# Interface variants of a minibinder against isochorismatase hydrolase

The target was isochorismatase hydrolase from Pseudomonadota.

Target sequence: MSDVALLVIDVQESFRHRPFWNDADVPPFTARLQALIDGAAARRIPVLQVLHVAESGLFAITSGHVRTLEPVVITPTAIFHKRRHSALVETGLSGWLTQHGIRRLIVSGIRTEQCCETTARHASDSGWQIDFVTEATLTFAMTHPNGRRFSADDIKARTELVLADRFARIATVDQALAGPDLPVAA

Starting binder sequence: MSKPKWMSEAILRRELEELVKAYHELPKSDVKGRRDVLAQFRFLIKFAHENGYDDLAAEMEREMQ

In silico complex, binder last:
Amino acid sequence: MSDVALLVIDVQESFRHRPFWNDADVPPFTARLQALIDGAAARRIPVLQVLHVAESGLFAITSGHVRTLEPVVITPTAIFHKRRHSALVETGLSGWLTQHGIRRLIVSGIRTEQCCETTARHASDSGWQIDFVTEATLTFAMTHPNGRRFSADDIKARTELVLADRFARIATVDQALAGPDLPVAA
Amino acid sequence: MSKPKWMSEAILRRELEELVKAYHELPKSDVKGRRDVLAQFRFLIKFAHENGYDDLAAEMEREMQ
């Protein structure tokens, strides 16, 4: 019985249709995420899929877009629906993790600084050890109201900066799969 | 009681009802979309049984038909 689980957060077709969607980073993201998923499965690490659901729009189940983002392939151990940023809020995820003796969470998905970061912070405050696998997350450039533009890489770096050594270990795919005893990614 | 409840019946009912609604609203020609909804439904039915809500599970399975 594994004491670690992989969270695949909001990796769904809904995002492909958002105005901010940009294909540039998607192939390297899906490659790293698929390696993480496949590596977890090979090690019998539960793969927990979280899907964001809303009443209407691109995240409504009736839209047909609340499903795994192509070309990612998941055979999930369990699927959870969430309606808030944290995957722990009103989803049953925390109860599932407790019931199955999970002590460490490997965090991946969309978006780096939103649901992934929120879940990492929330789960850490709730007592789980967190591996934040930035390379297996996806985000997009944003512009501050003051006009300053931040690239996706800037946003990822900032998320790593504020999570590291307080809420999460920042880990590569290989480090997350190898376990907590390996060196933290620099 | 063999297992603690880790998910509320109200939440499970809400999510199952949305999946039933989506299944019947999606065009029958959307074979992949309807298949994906069924897969999600099956996991939530499993959660209902694990939390002891067998009546809810039976009700929702009837409505999915």

All structures and binding effects were computed rather than measured, and may be mistaken.

## The helix faces against the target's Ile61 and strand

The first trial combined p.Leu19Tyr in binder helix 1 with p.Leu44Asn in helix 2. Leu19 lay against the target's Ile61 and His81, while Leu44 only grazed its Ile79 and His81. Placed in the starting design, the pair was predicted to be strongly unfavorable to binding. Tyr19 hydrogen-bonded to His81 but left Ile61, and Asn44 made no lasting contact. Lost nonpolar packing may have been responsible, although neither swap was tested alone.

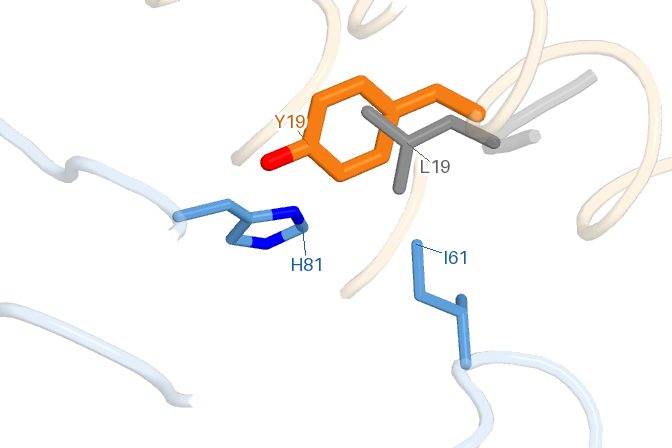
The p.Leu19Tyr swap beside target Ile61 and His81, with the old side chain in gray, the new one in orange and target residues in blue. These views use one predicted model apiece and draw its polar contacts as dashes; the text goes by what most predictions agree on, which may be fewer bonds.

The next swap, p.Ala22Ser, altered a helix 1 residue that nestled against Ile61 and Thr62 in a short target helix. With it, the binder was predicted to rank far below the running best. The variant could not be placed reliably on the target, so no contacts were available to explain this. A hydroxyl may have been costly in a snug site suited to a methyl group.

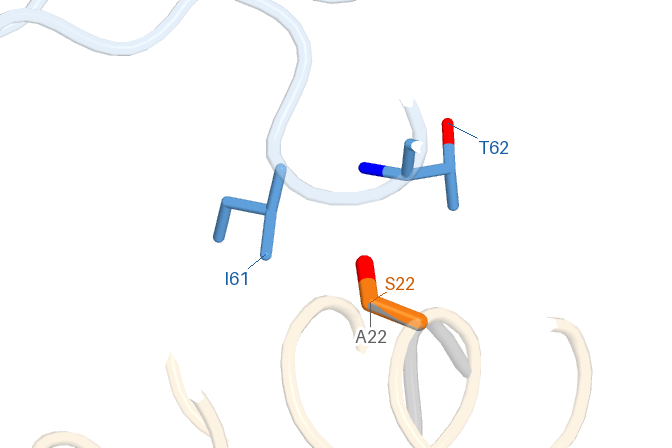
The p.Ala22Ser variant laid onto the earlier pose, near target Ile61 and Thr62.

In helix 2, p.Phe47Lys replaced a ring that covered the target's strand residues Ala78, Ile79 and Phe80. The modelled grip on the target loosened. Lys47 still met Phe80 and hydrogen-bonded to the Ile79 backbone, but the binder's Glu15 lost its hydrogen bond to target His81 and its salt bridge to Arg83. A positive charge perhaps suited this largely nonpolar patch poorly.

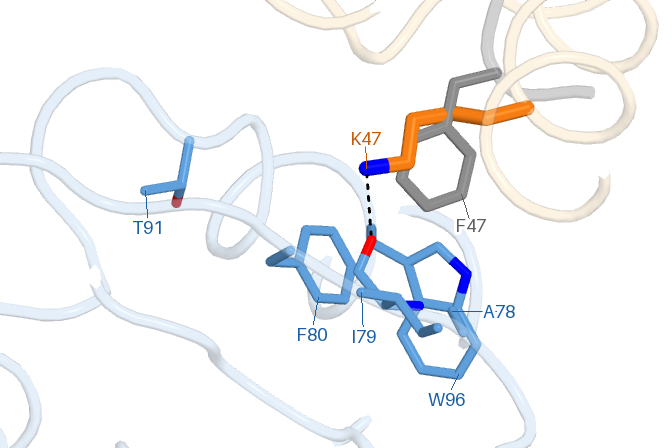
The p.Phe47Lys swap with target Ala78, Ile79, Phe80, Thr91 and Trp96.

The p.Leu26Asn swap lay in the loop between the binder's helices, where leucine brushed the target's Thr62 and Gly64. Affinity was expected to decrease sharply, and the starting design remained the running best. No dependable bound arrangement emerged. Such light contacts hardly explained the loss, so leucine may also have supported the binder's own fold.

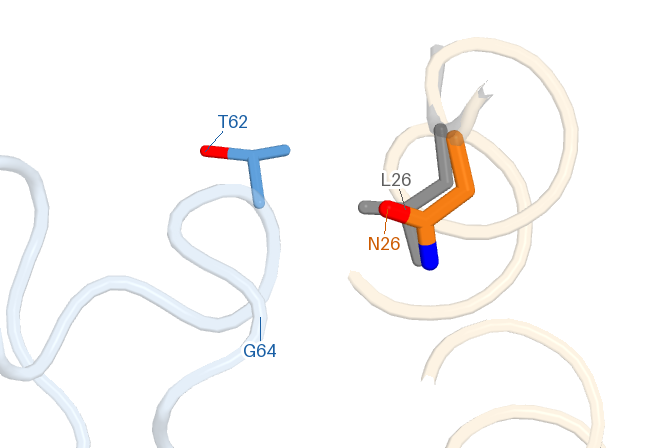
The p.Leu26Asn variant superimposed on the earlier pose, beside target Thr62 and Gly64.

## The charged surfaces around the target's Arg83 and Arg67

The p.Glu15Asp swap shortened an acidic side chain in helix 1. Glu15 rested on the target's His81, hydrogen-bonded to it and formed a salt bridge with Arg83. In the predictions the swap seemed favorable to binding, and the variant became the running best. Asp15 kept only the salt bridge. Elsewhere, binder Leu26 settled against target Thr62, while binder Trp6 lost its contact with target Gly92 and its hydrogen bond to Gln99. The shorter acid may have held Arg83 at a smaller cost in side-chain freedom.

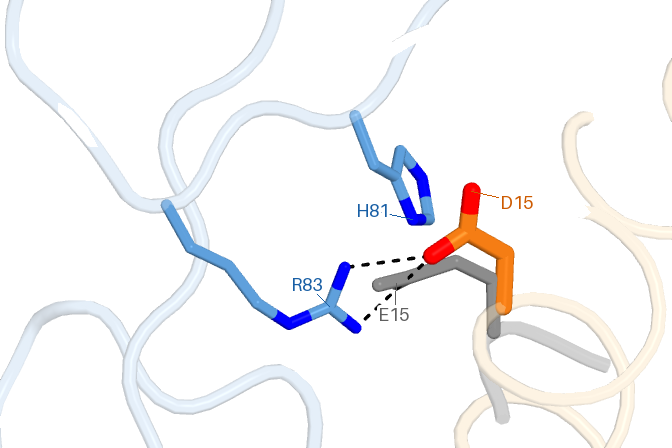
The p.Glu15Asp swap with target His81 and Arg83.

Two helix 2 swaps, p.Lys32Glu and p.Val37Gln, were then made together. Lys32 formed a salt bridge with the target's Glu70 and lay against its similarly charged Arg67, whereas Val37 scarcely reached target Ile61. The resulting binder was predicted to rank far below the running best. Its pose shifted: Glu32 had no stable partner, Gln37 skimmed target Val66 and Arg67, and binder Trp6 left target Gly95, Trp96 and Gln99. Reversing the charge beside Glu70 was a plausible cause, but the trial did not isolate it.

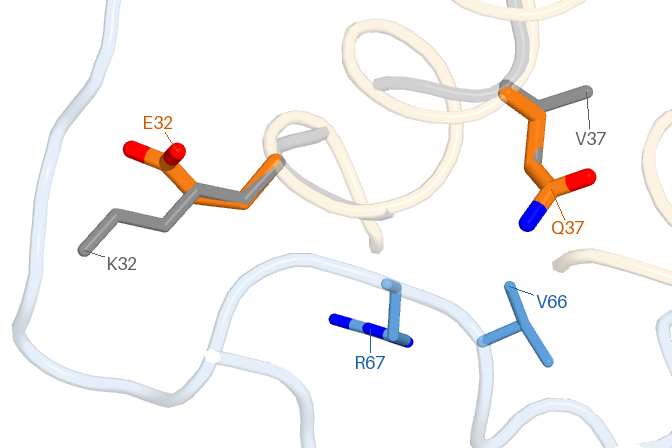
The p.Lys32Glu and p.Val37Gln swaps near target Val66 and Arg67, with the old binder laid onto the new pose.

Another trial paired p.Ile11Leu in helix 1 with p.Gly33Lys in helix 2. Ile11 leaned on the target's loop residue Glu90, and Gly33 made marginal contact with its Gly64. The computed grip loosened greatly, and no trustworthy pose was obtained. Lysine may have lacked room where glycine had approached the target, though the altered branching at position 11 could also have contributed.

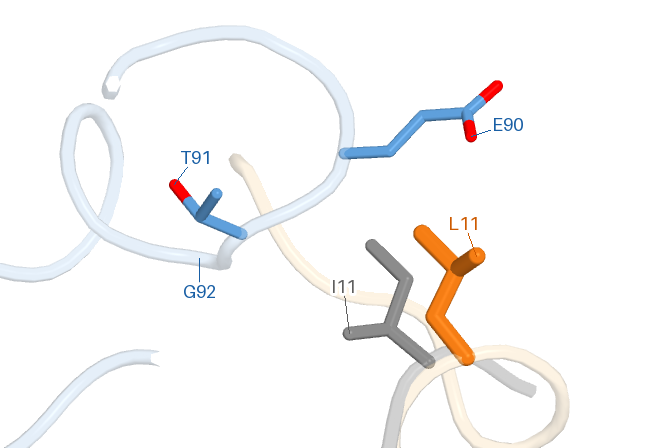
The p.Ile11Leu swap overlaid on the earlier pose, with target Glu90, Thr91 and Gly92.

The p.Asp36Ser swap removed a negative charge from helix 2, where aspartate lay against the target's Arg67. Affinity was predicted to increase, and the swap joined Asp15 in the running best. Ser36 preserved the Arg67 contact, binder Asp15 came to rest on target His81, and the charge of binder Lys32 no longer sat close to that of Arg67. Because aspartate had formed no salt bridge here, a small neutral residue may have offered similar packing with a lower penalty for shedding water.

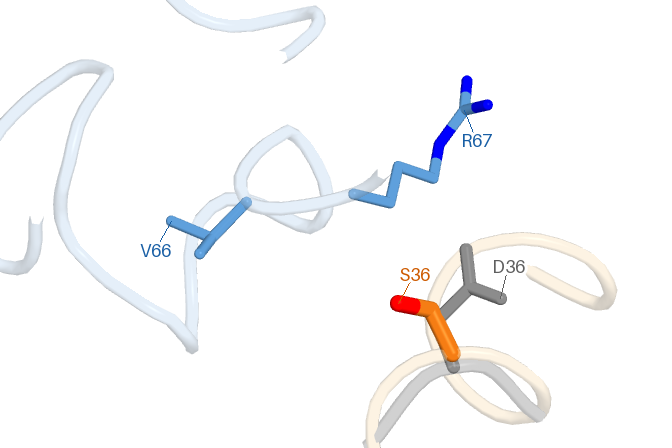
The p.Asp36Ser swap with target Val66 and Arg67.

In helix 1, p.Arg14Met replaced an arginine that touched the target's Arg83 despite their shared charge and hydrogen-bonded to the backbone of its Glu90. The swap appeared inconsequential for predicted binding and was not retained. Met14 stayed against Arg83, so relief from repulsion may have roughly balanced the lost hydrogen bond.

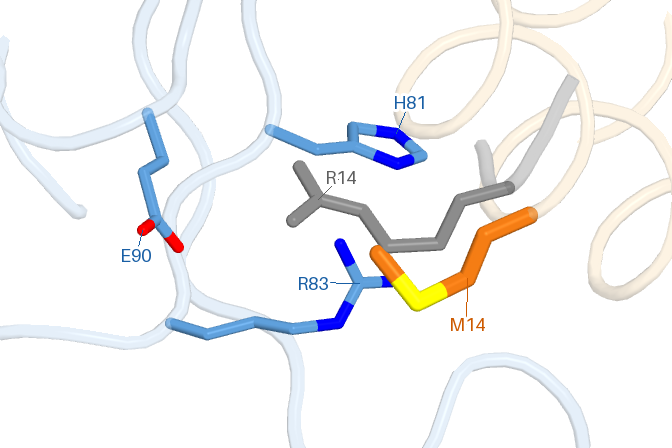
The p.Arg14Met swap with target His81, Arg83 and Glu90.

## Helix 2 along the target strand

The swaps p.Phe43Val and p.Phe47Gln together removed two aromatic rings from helix 2. Phe43 spanned the target from Pro76 to Ile79, and Phe47 now touched its Ala78 and Phe80. This binder was predicted to rank above the running best and replaced it. Val43 sat on Ala78 and Ile79, Gln47 met Ala78 and hydrogen-bonded to the Ile79 backbone, and binder Leu44 gained firmer contact with Ile79. Less bulk may have let the helix seat better, with glutamine reaching the backbone as lysine had, but without a charge. Neither swap could be credited separately.

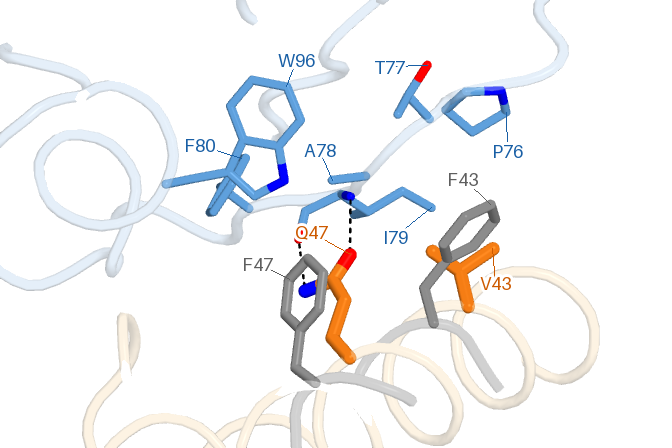
The p.Phe43Val and p.Phe47Gln swaps with target Pro76 to Phe80 and Trp96.

The loop swap p.Leu26Pro was next combined with p.Gln40Thr in helix 2. Leu26 rested on the target's Thr62, while Gln40 contacted its Leu51 and Ile79 and hydrogen-bonded to both His81 and the Val66 backbone. The variant's predicted grip loosened. Pro26 had no persistent contact, and Thr40 retained only Ile79. Threonine was probably too short to bridge glutamine's partners, although proline could also have distorted the loop.

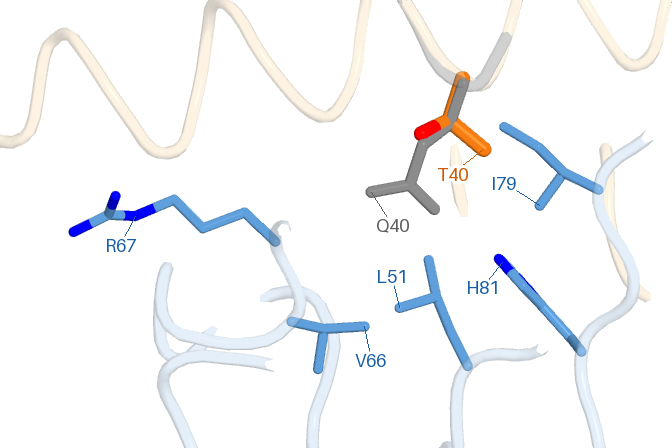
The p.Gln40Thr swap with target Leu51, Val66, Arg67, Ile79 and His81.

One helical turn further on, p.Leu44Tyr enlarged a side chain that abutted the target's Ile79. Affinity was expected to stay about the same, and leucine was kept. Tyr44 lay against target Ile79 and His81 and formed backbone hydrogen bonds there, while binder Met7 reached target Phe80. The added contacts brought no evident benefit, perhaps because they only repaid the cost of burying a hydroxyl.

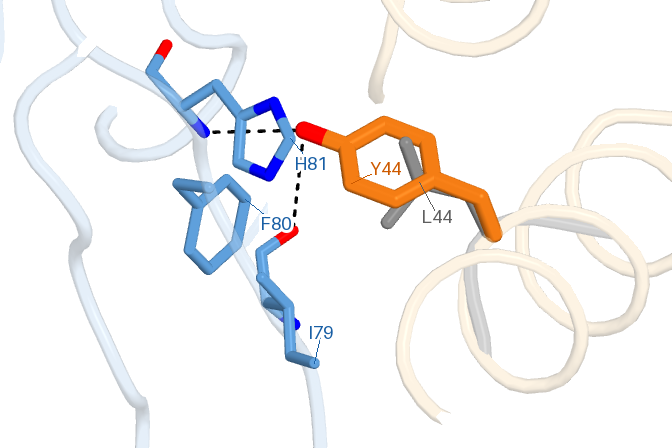
The p.Leu44Tyr swap with target Ile79, Phe80 and His81.

## The target surface from Ile61 to Gly64

The p.Ala22Leu swap placed a larger, branched side chain where the helix 1 alanine met the target's Ile61 and Thr62. In the running best, it was computed to be strongly unfavorable to binding. Leu22 touched Thr62 and Gly64 instead, binder Leu19 left target His81, and binder Glu18 lost its salt bridge to target Arg83. Although new contacts formed elsewhere, the pattern suggested that the bulk had displaced helix 1.

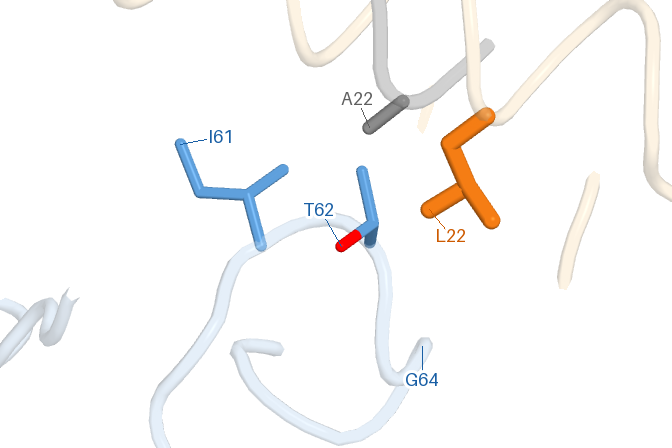
The p.Ala22Leu swap with target Ile61, Thr62 and Gly64.

At the same site against Ile61 and Thr62, p.Ala22Met introduced a long, unbranched side chain. The binder was predicted to rank below the running best, though less severely than with leucine. Met22 kept both contacts, but binder Leu19 parted from Ile61 and binder Glu25 from Thr62. Flexibility probably eased the crowding without removing it.

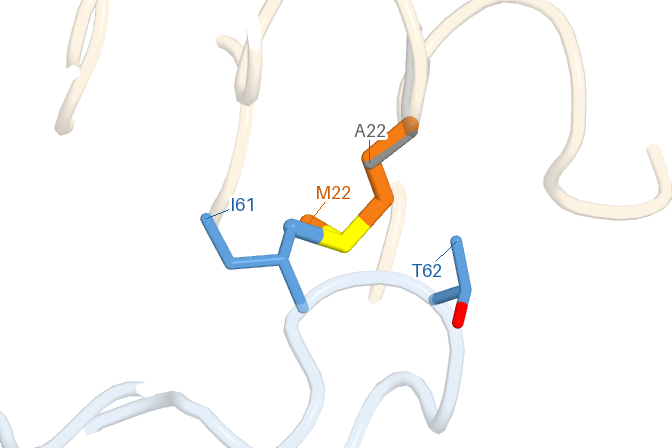
The p.Ala22Met swap with target Ile61 and Thr62.

In the binder's connecting loop, p.Asp30Asn neutralized a residue that only just reached the target's Ser63 and Gly64. The modelled grip neither tightened nor loosened appreciably, and the running best stood. Asn30 made the same glancing contacts, suggesting that charge mattered little at this edge.

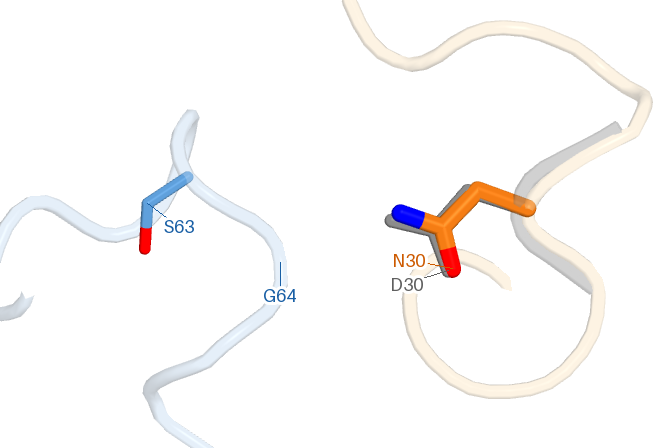
The p.Asp30Asn swap with target Ser63 and Gly64.

## The interface as a whole

The best design carried p.Glu15Asp, p.Asp36Ser, p.Phe43Val and p.Phe47Gln. It was predicted to bind far better than the starting design, and its interface was modelled with confidence.

Final binder sequence: MSKPKWMSEAILRRDLEELVKAYHELPKSDVKGRRSVLAQFRVLIKQAHENGYDDLAAEMEREMQ

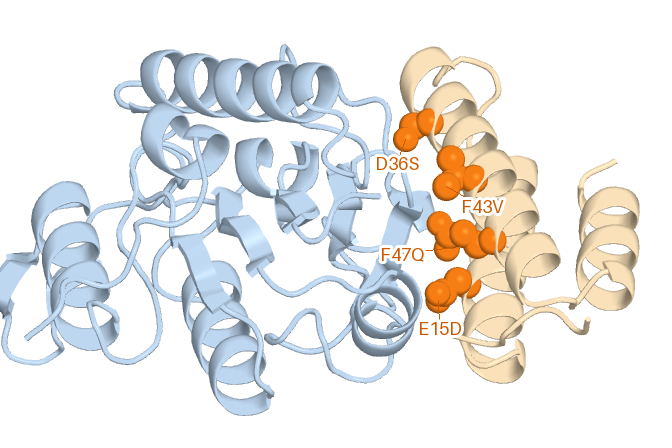
The whole final complex, with the target in pale blue, the binder in pale orange and side chains that differ from the start as orange spheres.

On binder helix 1, the predictions favored a short acid at position 15 facing target Arg83, and alanine at 22 against target Ile61 and Thr62. The nonpolar Leu19 and the loop's Leu26 flanked that alanine. Nearer the N terminus, binder Trp6 lay against target Phe80, Gly95, Trp96 and Gln99, while Met7 and Ile11 covered the target loop from Glu90 to Gly92.

On helix 2, the favored residues were lysine at 32 for target Glu70, a small neutral serine at 36 beside Arg67, and glutamine at 40 to bridge Val66 and His81. The target strand was best matched by a compact valine at 43 together with an uncharged hydrogen-bonding glutamine at 47. Support for binder positions 11, 19, 32 and 40 came only from paired swaps, and positions 6 and 7 were never varied. Methionine at 14, asparagine at 30 and tyrosine at 44 were tolerated without gain.

The predictions disfavored added polarity or bulk at binder position 22, asparagine at 26 and lysine at 47. Less certainly, because the swaps were paired, they also argued against an acid at 32, a long side chain at 33 and a shortened one at 40.